Designing a nanobody against a Streptomyces PqqD family protein

The starting design is a 123-residue nanobody that sits against helices and a short strand of its target, a PqqD family protein from Streptomyces. All structures and outcomes here are computed, and none has been measured experimentally.

Target sequence: MPLLQLTERTAFDPADGAGILLGGSQGDYFELNPVATLMLQAALRYDTAEEAVSHLRERIDASEDTLREGLADLTAQLAEKRLAEPGRTPTSSS

Starting binder: EVQLVESGGGLVQPGGSLTLSCAASGFTGPFDAFAWYRQAPGKKRELVAYIDYDGYKKYMDSVKGRFTISRDNAKNSVYLQMNSLRAEDTAVYYCAKPWPFVIAPSSDGYLYWGQGTLVTVSS

A model of the two together, with the target as the first chain:
Amino acid sequence: MPLLQLTERTAFDPADGAGILLGGSQGDYFELNPVATLMLQAALRYDTAEEAVSHLRERIDASEDTLREGLADLTAQLAEKRLAEPGRTPTSSS
Amino acid sequence: EVQLVESGGGLVQPGGSLTLSCAASGFTGPFDAFAWYRQAPGKKRELVAYIDYDGYKKYMDSVKGRFTISRDNAKNSVYLQMNSLRAEDTAVYYCAKPWPFVIAPSSDGYLYWGQGTLVTVSS
């Protein structure tokens, strides 16, 4: 299961690097910057942050920690706007 | 809370220059971006310039070569250098913080807005 799954009303078109995200309750439209397009593609494809970050390091000049923080932020923003869901949240006692 | 305060607007003659500043606070996250929008009387607010965390920039066609967006992360500030000003550049200019990763959302609800600063280009 990938890190993110798009919600039922959401479509994503990577458009050769400047991605388009269409969705939400009112059919909202978003033009994504190049980094966001790459991050979303990785989040929709890979099962773990480690795999996604490993892929993104080849394409984005940023540290692993910065990429992890960016993926977490992207995930949270898409979830808050109901455009995507985390693929699975591990259950643990803490 | 995100807060954006614009300054630097004023009256300027055609062909003149002006620098707008935006003091920003309340940011989190590694991939923040900023934008300048403007709204002329009777028109919709439109994107003028965008800058992301990495220095990627986008400009509306009519200002390319004349306007430059920049940021100073140490001061949490964003600037718009406007050169070769024309009468059609007259508008209220807004500093905006779009939803992270987004250049141009379809709705104003996906941005944080400043109060605006008026730029008037007139003889």

Numbering runs sequentially along each chain, without an antibody scheme. The binder's CDR3 loop supplies most of the interface, pairing its backbone with target Tyr29, Glu31 and Asn33 and setting its own Trp99 and Phe101 against the helices. In CDR1, Phe31 covers a neighbouring helical patch, while in CDR2, Tyr50, Tyr56 and Lys58 meet target Asn33, Pro34 and Glu31, respectively. Each mutant is made from the baseline, the best binder so far, and compared with it.

1. How does the binder fare with F31Q and K58D? Prediction: It ranks lower. Binder Phe31 lies against target Val35, Met39, Thr66 and Gly70, and binder Lys58 forms a salt bridge with target Glu31. The mutant cannot be placed reliably, so any reason is an inference: glutamine offers less nonpolar surface, and aspartate would face a like charge.

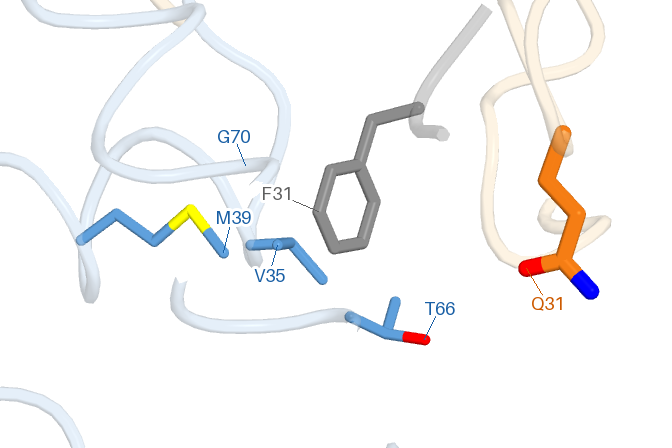
F31Q laid onto the earlier pose, with the old side chain gray, the new one orange, and target Val35, Met39, Thr66 and Gly70 blue. These views use one predicted model apiece and draw its polar contacts as dashes; the text goes by what most predictions agree on, which may be fewer bonds.

2. What follows from Y50L with W99S? Prediction: A lower rank, with no dependable pose. Leucine cannot make the hydrogen bond from binder Tyr50 to target Asn33. Serine is much smaller than binder Trp99, which spans target Phe30, Gln77, Leu78, Lys81 and Leu83. Either loss could be responsible.

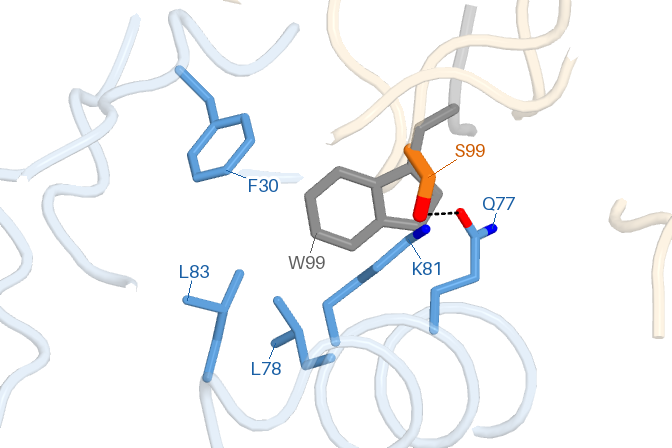
W99S beside target Phe30, Gln77, Leu78, Lys81 and Leu83.

3. Where do Y50S, P105M and S106M leave the design? Prediction: Lower than the baseline. Binder Tyr50 bonds to target Asn33, Pro105 rests on target Phe30, and Ser106 hydrogen-bonds to the backbone of target Tyr29. The new arrangement is uncertain, but losing proline's rigidity and the hydroxyl at 106 may loosen the loop.

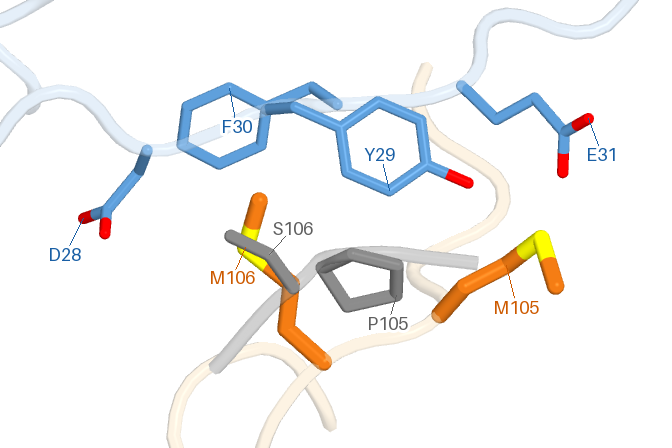
S106M and P105M near target Asp28, Tyr29, Phe30 and Glu31.

4. What do G29K, Y50D and P100H do together? Prediction: They lower the rank. Binder Gly29 has no regular partner, whereas Tyr50 meets target Asn33 and Pro100 touches target Gln77. Without a trustworthy model of the new complex, the contacts cannot single out a cause.

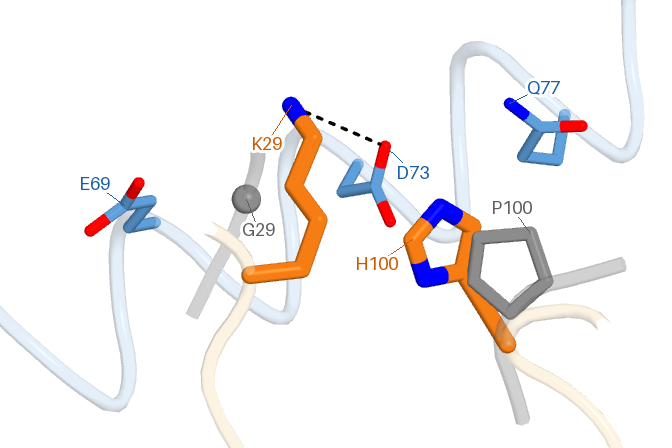
P100H and G29K with target Glu69, Asp73 and Gln77.

5. How does a mutant carrying F31H, P105F and S106L compare? Prediction: It ranks lower, and its placement is unclear. Histidine brings polarity to the patch around target Val35 and Met39. The other substitutions add bulk where the loop runs close to target Tyr29 and Phe30, possibly disturbing the backbone pairing.

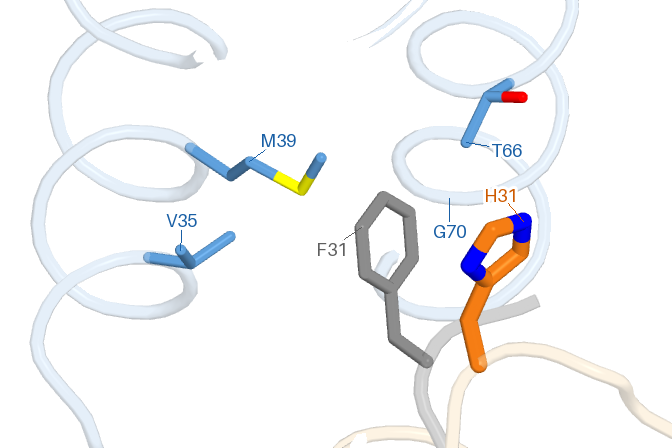
F31H overlaid on the earlier pose, with target Val35, Met39, Thr66 and Gly70.

6. What happens with P30N, Y53I and I103W? Prediction: The rank is lower. Binder Pro30 touches target Glu69, Tyr53 grazes target Val35 and Ile60, and Ile103 lies along target Glu31, Leu32 and Asn33. Tryptophan may be too large beside this strand, though no reliable pose is available to show it.

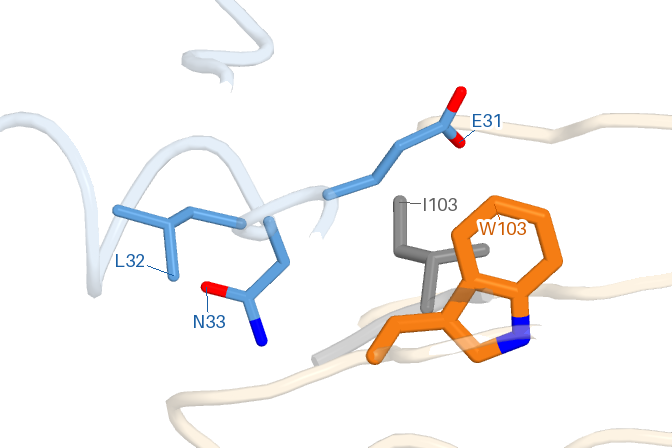
I103W alongside target Glu31, Leu32 and Asn33.

7. What is the effect of V102A, A104R and L111D? Prediction: The rank is about level, and the starting design remains the baseline. Binder Ala102 still touches target Phe30, and Asp111 only brushes target Lys81. Binder Arg104 gains a salt bridge to target Glu31 and a hydrogen bond to target Tyr29, but loses the backbone pairing with Glu31. Binder Phe101 also loses some helix contact, so gains and losses may cancel.

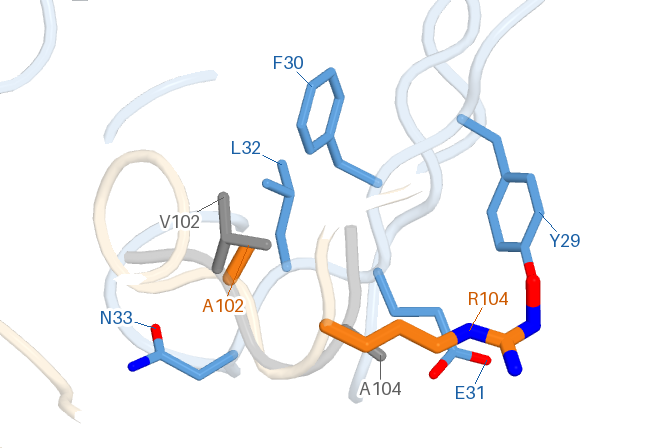
A104R and V102A along the target stretch from Tyr29 to Asn33.

8. How does the binder fare with P30K, Y53F and A104T? Prediction: It ranks higher and becomes the baseline. Binder Lys30 adds a salt bridge to target Glu69. Binder Phe53, lacking tyrosine's hydroxyl, settles against the nonpolar target Val35. Binder Thr104 keeps the backbone pairing with target Glu31 and adds a side-chain hydrogen bond to it. Each could help, but their effects are not separated.

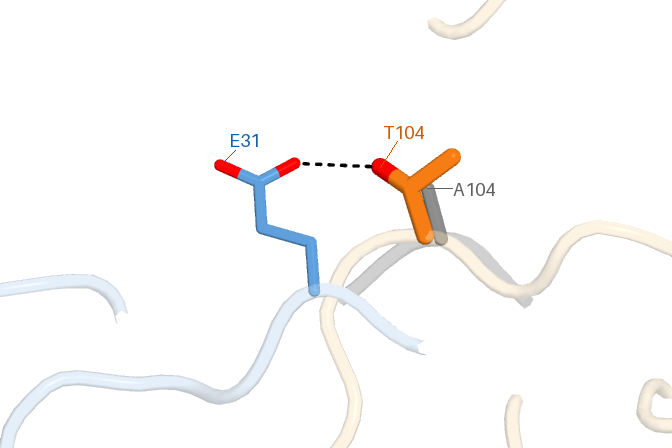
A104T next to target Glu31.

9. What follows from F34M with G109D? Prediction: The rank is essentially unchanged, and neither substitution is kept. Binder position 34 has no lasting target contact with either side chain. Binder Asp109 forms a salt bridge with target Lys81, but the one between binder Lys30 and target Glu69 disappears, perhaps offsetting it.

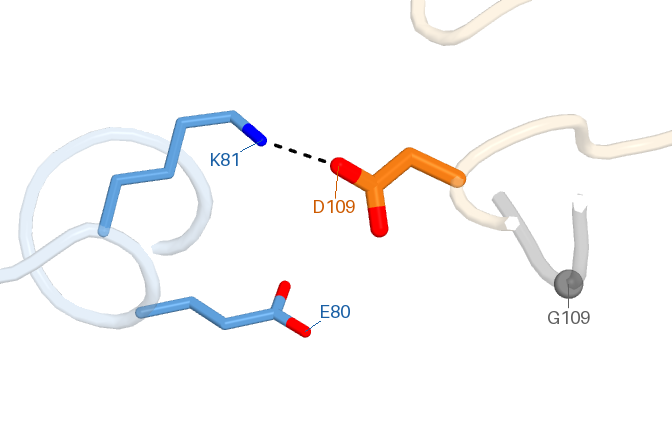
G109D near target Glu80 and Lys81, with the old binder laid onto the new pose.

10. Where do Y56F, K58R and P100R leave the design? Prediction: Far lower, with no credible pose. In the baseline, binder Tyr56 rests on target Pro34, Lys58 pairs with target Glu31, and Pro100 skims target Gln77. Two of the substitutions look conservative, while replacing proline could reshape CDR3, but the contacts do not settle the cause.

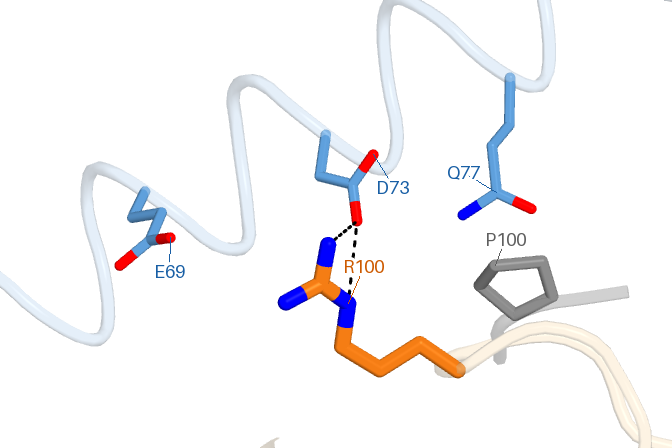
P100R with target Glu69, Asp73 and Gln77.

11. What do Y56F and W99N do together? Prediction: The pair ranks lower. The binder loses a hydroxyl from the ring beside target Pro34, along with the large tryptophan that now leans on target Lys81. Reduced packing is a possible reason in this baseline, although the mutant's position is unresolved.

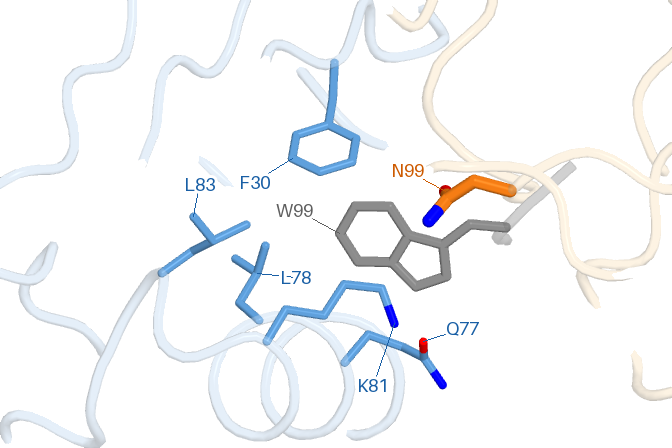
W99N overlaid on the earlier pose, near target Phe30, Gln77 and Lys81.

12. How does a mutant carrying K58R, W99N and P100R compare? Prediction: It ranks far lower and cannot be positioned with confidence. It alters the binder's partner for target Glu31 together with adjacent CDR3 residues near target Lys81 and Gln77. K58R and P100R also occur in mutant 10, so either or both may be poorly tolerated here.

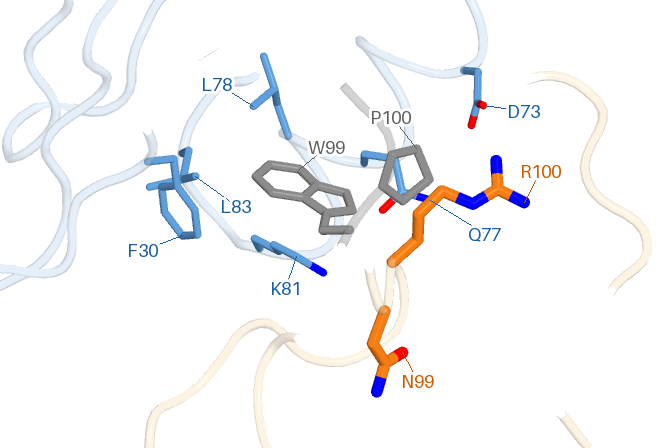
W99N and P100R overlaid on the earlier pose, near target Asp73, Gln77 and Lys81.

13. What happens with F31N and F101T? Prediction: The design falls far lower. Binder Phe31 contacts target Thr66 and Gly70, while binder Phe101 nestles among target Ala36, Met39, Gly70, Asp73 and Leu74. No convincing pose emerges, and small polar side chains probably cannot cover this largely nonpolar surface as the rings do.

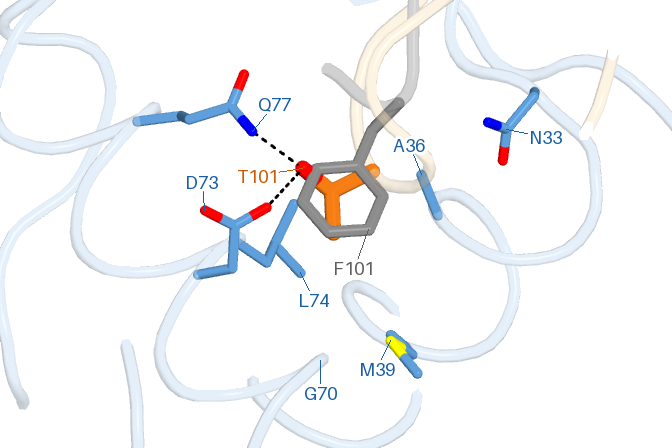
F101T among target Asn33, Ala36, Met39, Gly70 and Leu74.

14. What is the effect of V102I with Y110V? Prediction: A higher rank, and both substitutions enter the baseline. Binder Ile102, one carbon larger than valine, keeps its contact with target Phe30 and also reaches target Leu32, Gln77 and Leu78. Binder Val110 gives up tyrosine's contacts with target Asp28, Phe30 and Lys81. The binder also loses the Lys30 salt bridge and the Thr104 backbone pairing. Fuller nonpolar packing at 102 may outweigh all this, though neither substitution is tested alone.

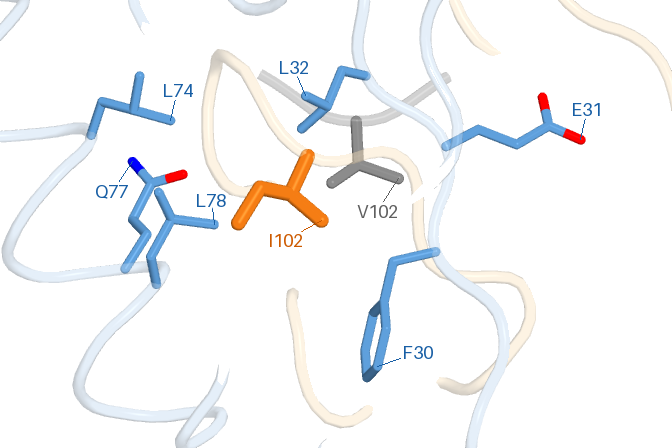
V102I among target Phe30, Leu32, Gln77 and Leu78.

15. How does the binder fare with F31S, P100R and I102T? Prediction: It ranks far lower, with its placement in doubt. Serine removes the ring lying on target Val35, Thr66, Leu67 and Gly70, and threonine brings a hydroxyl to the patch around target Phe30 and Leu32. Both plausibly cost nonpolar packing. The effect of replacing binder Pro100, whose backbone bonds to target Asn33, cannot be separated.

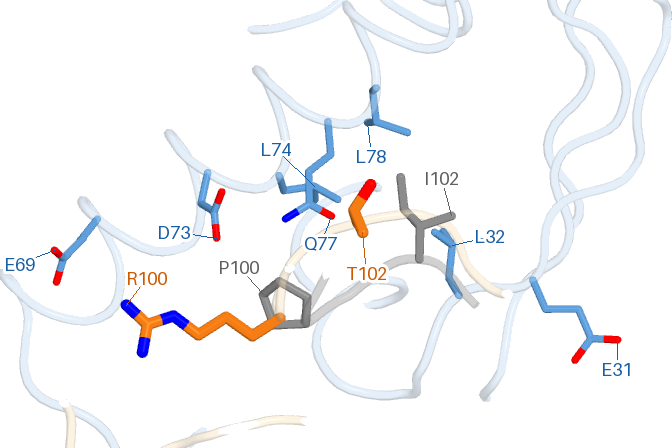
I102T and P100R overlaid on the earlier pose, near target Leu32, Asp73 and Leu78.

16. What follows from D54T with P100R? Prediction: The mutant ranks lower. Binder position 54 only grazes target Val35, before and after. Binder Arg100 keeps the backbone bond to target Asn33 and adds a salt bridge to target Asp73, but binder Ile102 loses contact with target Gln77 and Leu78. The new charge pair may come at the expense of nearby packing.

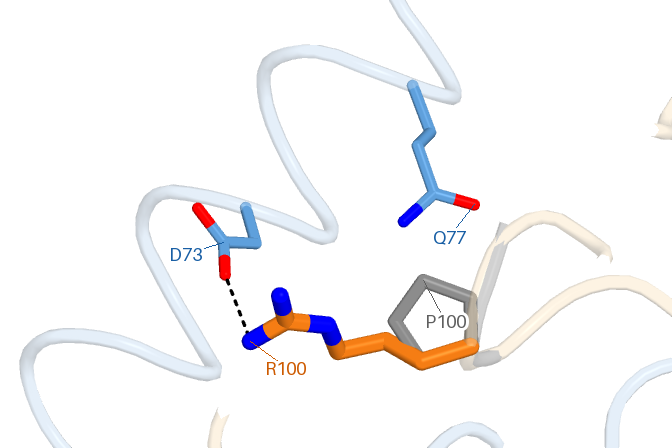
P100R beside target Asp73 and Gln77.

17. Where do F101L and D108E leave the design? Prediction: Lower than the baseline. Binder Leu101 preserves the backbone pairing with target Asn33 and picks up target Val35, but no longer reaches target Met39, Asp73 or Leu74. Binder Glu108 loses a faint contact with target Lys81. Leucine seems to fill the site less fully than phenylalanine, despite being nonpolar too.

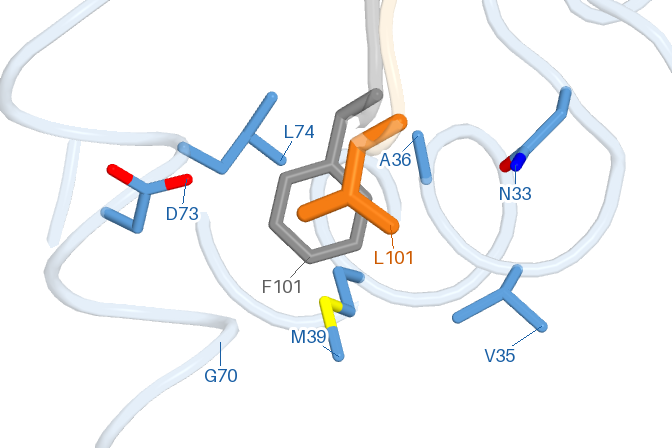
F101L among target Asn33, Val35, Met39, Asp73 and Leu74.

18. What do K30A, W99N and P100R do together? Prediction: The mutant ranks far higher and becomes the baseline. Binder Arg100 forms salt bridges with both target Glu69 and Asp73, acidic residues a helical turn apart. Binder Asn99 hydrogen-bonds to target Gln77, replacing tryptophan's packing on target Gln77, Glu80 and Lys81. Binder Ala30 just brushes target Thr66, where lysine rested. Smaller side chains at 30 and 99, or the removal of a competing positive charge, may let arginine settle. Mutant 12 also has W99N and P100R, but with Lys30, Arg58 and an earlier baseline, so their value appears to depend on context.

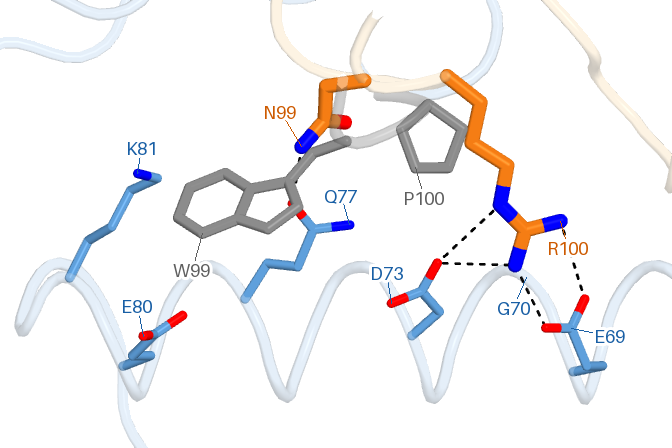
P100R and W99N facing target Glu69, Asp73, Gln77 and Lys81.

Mutant 18 is the best design overall and ranks far higher than the start, with a confidently predicted interface. Relative to the starting binder, it carries P30A, Y53F, W99N, P100R, V102I, A104T and Y110V.

Final binder: EVQLVESGGGLVQPGGSLTLSCAASGFTGAFDAFAWYRQAPGKKRELVAYIDFDGYKKYMDSVKGRFTISRDNAKNSVYLQMNSLRAEDTAVYYCAKPNRFIITPSSDGVLYWGQGTLVTVSS

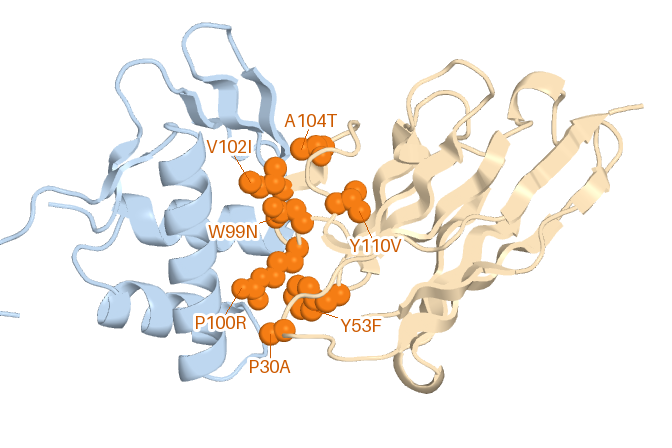
The whole final complex, with the target pale blue, the binder pale orange and side chains that differ from the start as orange spheres.

Against this target, the predictions favor a CDR3 whose backbone pairs with target Asn33 and Glu31 through binder positions 101 and 103, surrounded by nonpolar packing. They favor phenylalanine at binder positions 31 and 101 for the surface around target Val35 and Met39, and isoleucine at 102 against target Phe30. In CDR2, binder Phe53 and Tyr56 cover target Val35 and Pro34.

The favored polar contacts join binder Tyr50 to target Asn33, Lys58 to target Glu31, Asn99 to target Gln77, and Arg100 to target Glu69 and Asp73. Binder Ala30, Asn99 and Arg100 are best treated as a set, since every other mutant with W99N or P100R ranks lower.

The predictions disfavor mutants with polar residues at binder position 31, smaller ones at 101, threonine at 102, added bulk at 103, 105 and 106, or replacements for Tyr50 and Lys58. All of these come in combination with other substitutions, so each warning is tentative. An added salt bridge does not guarantee a higher rank, and is best judged alongside what happens to the neighbouring contacts.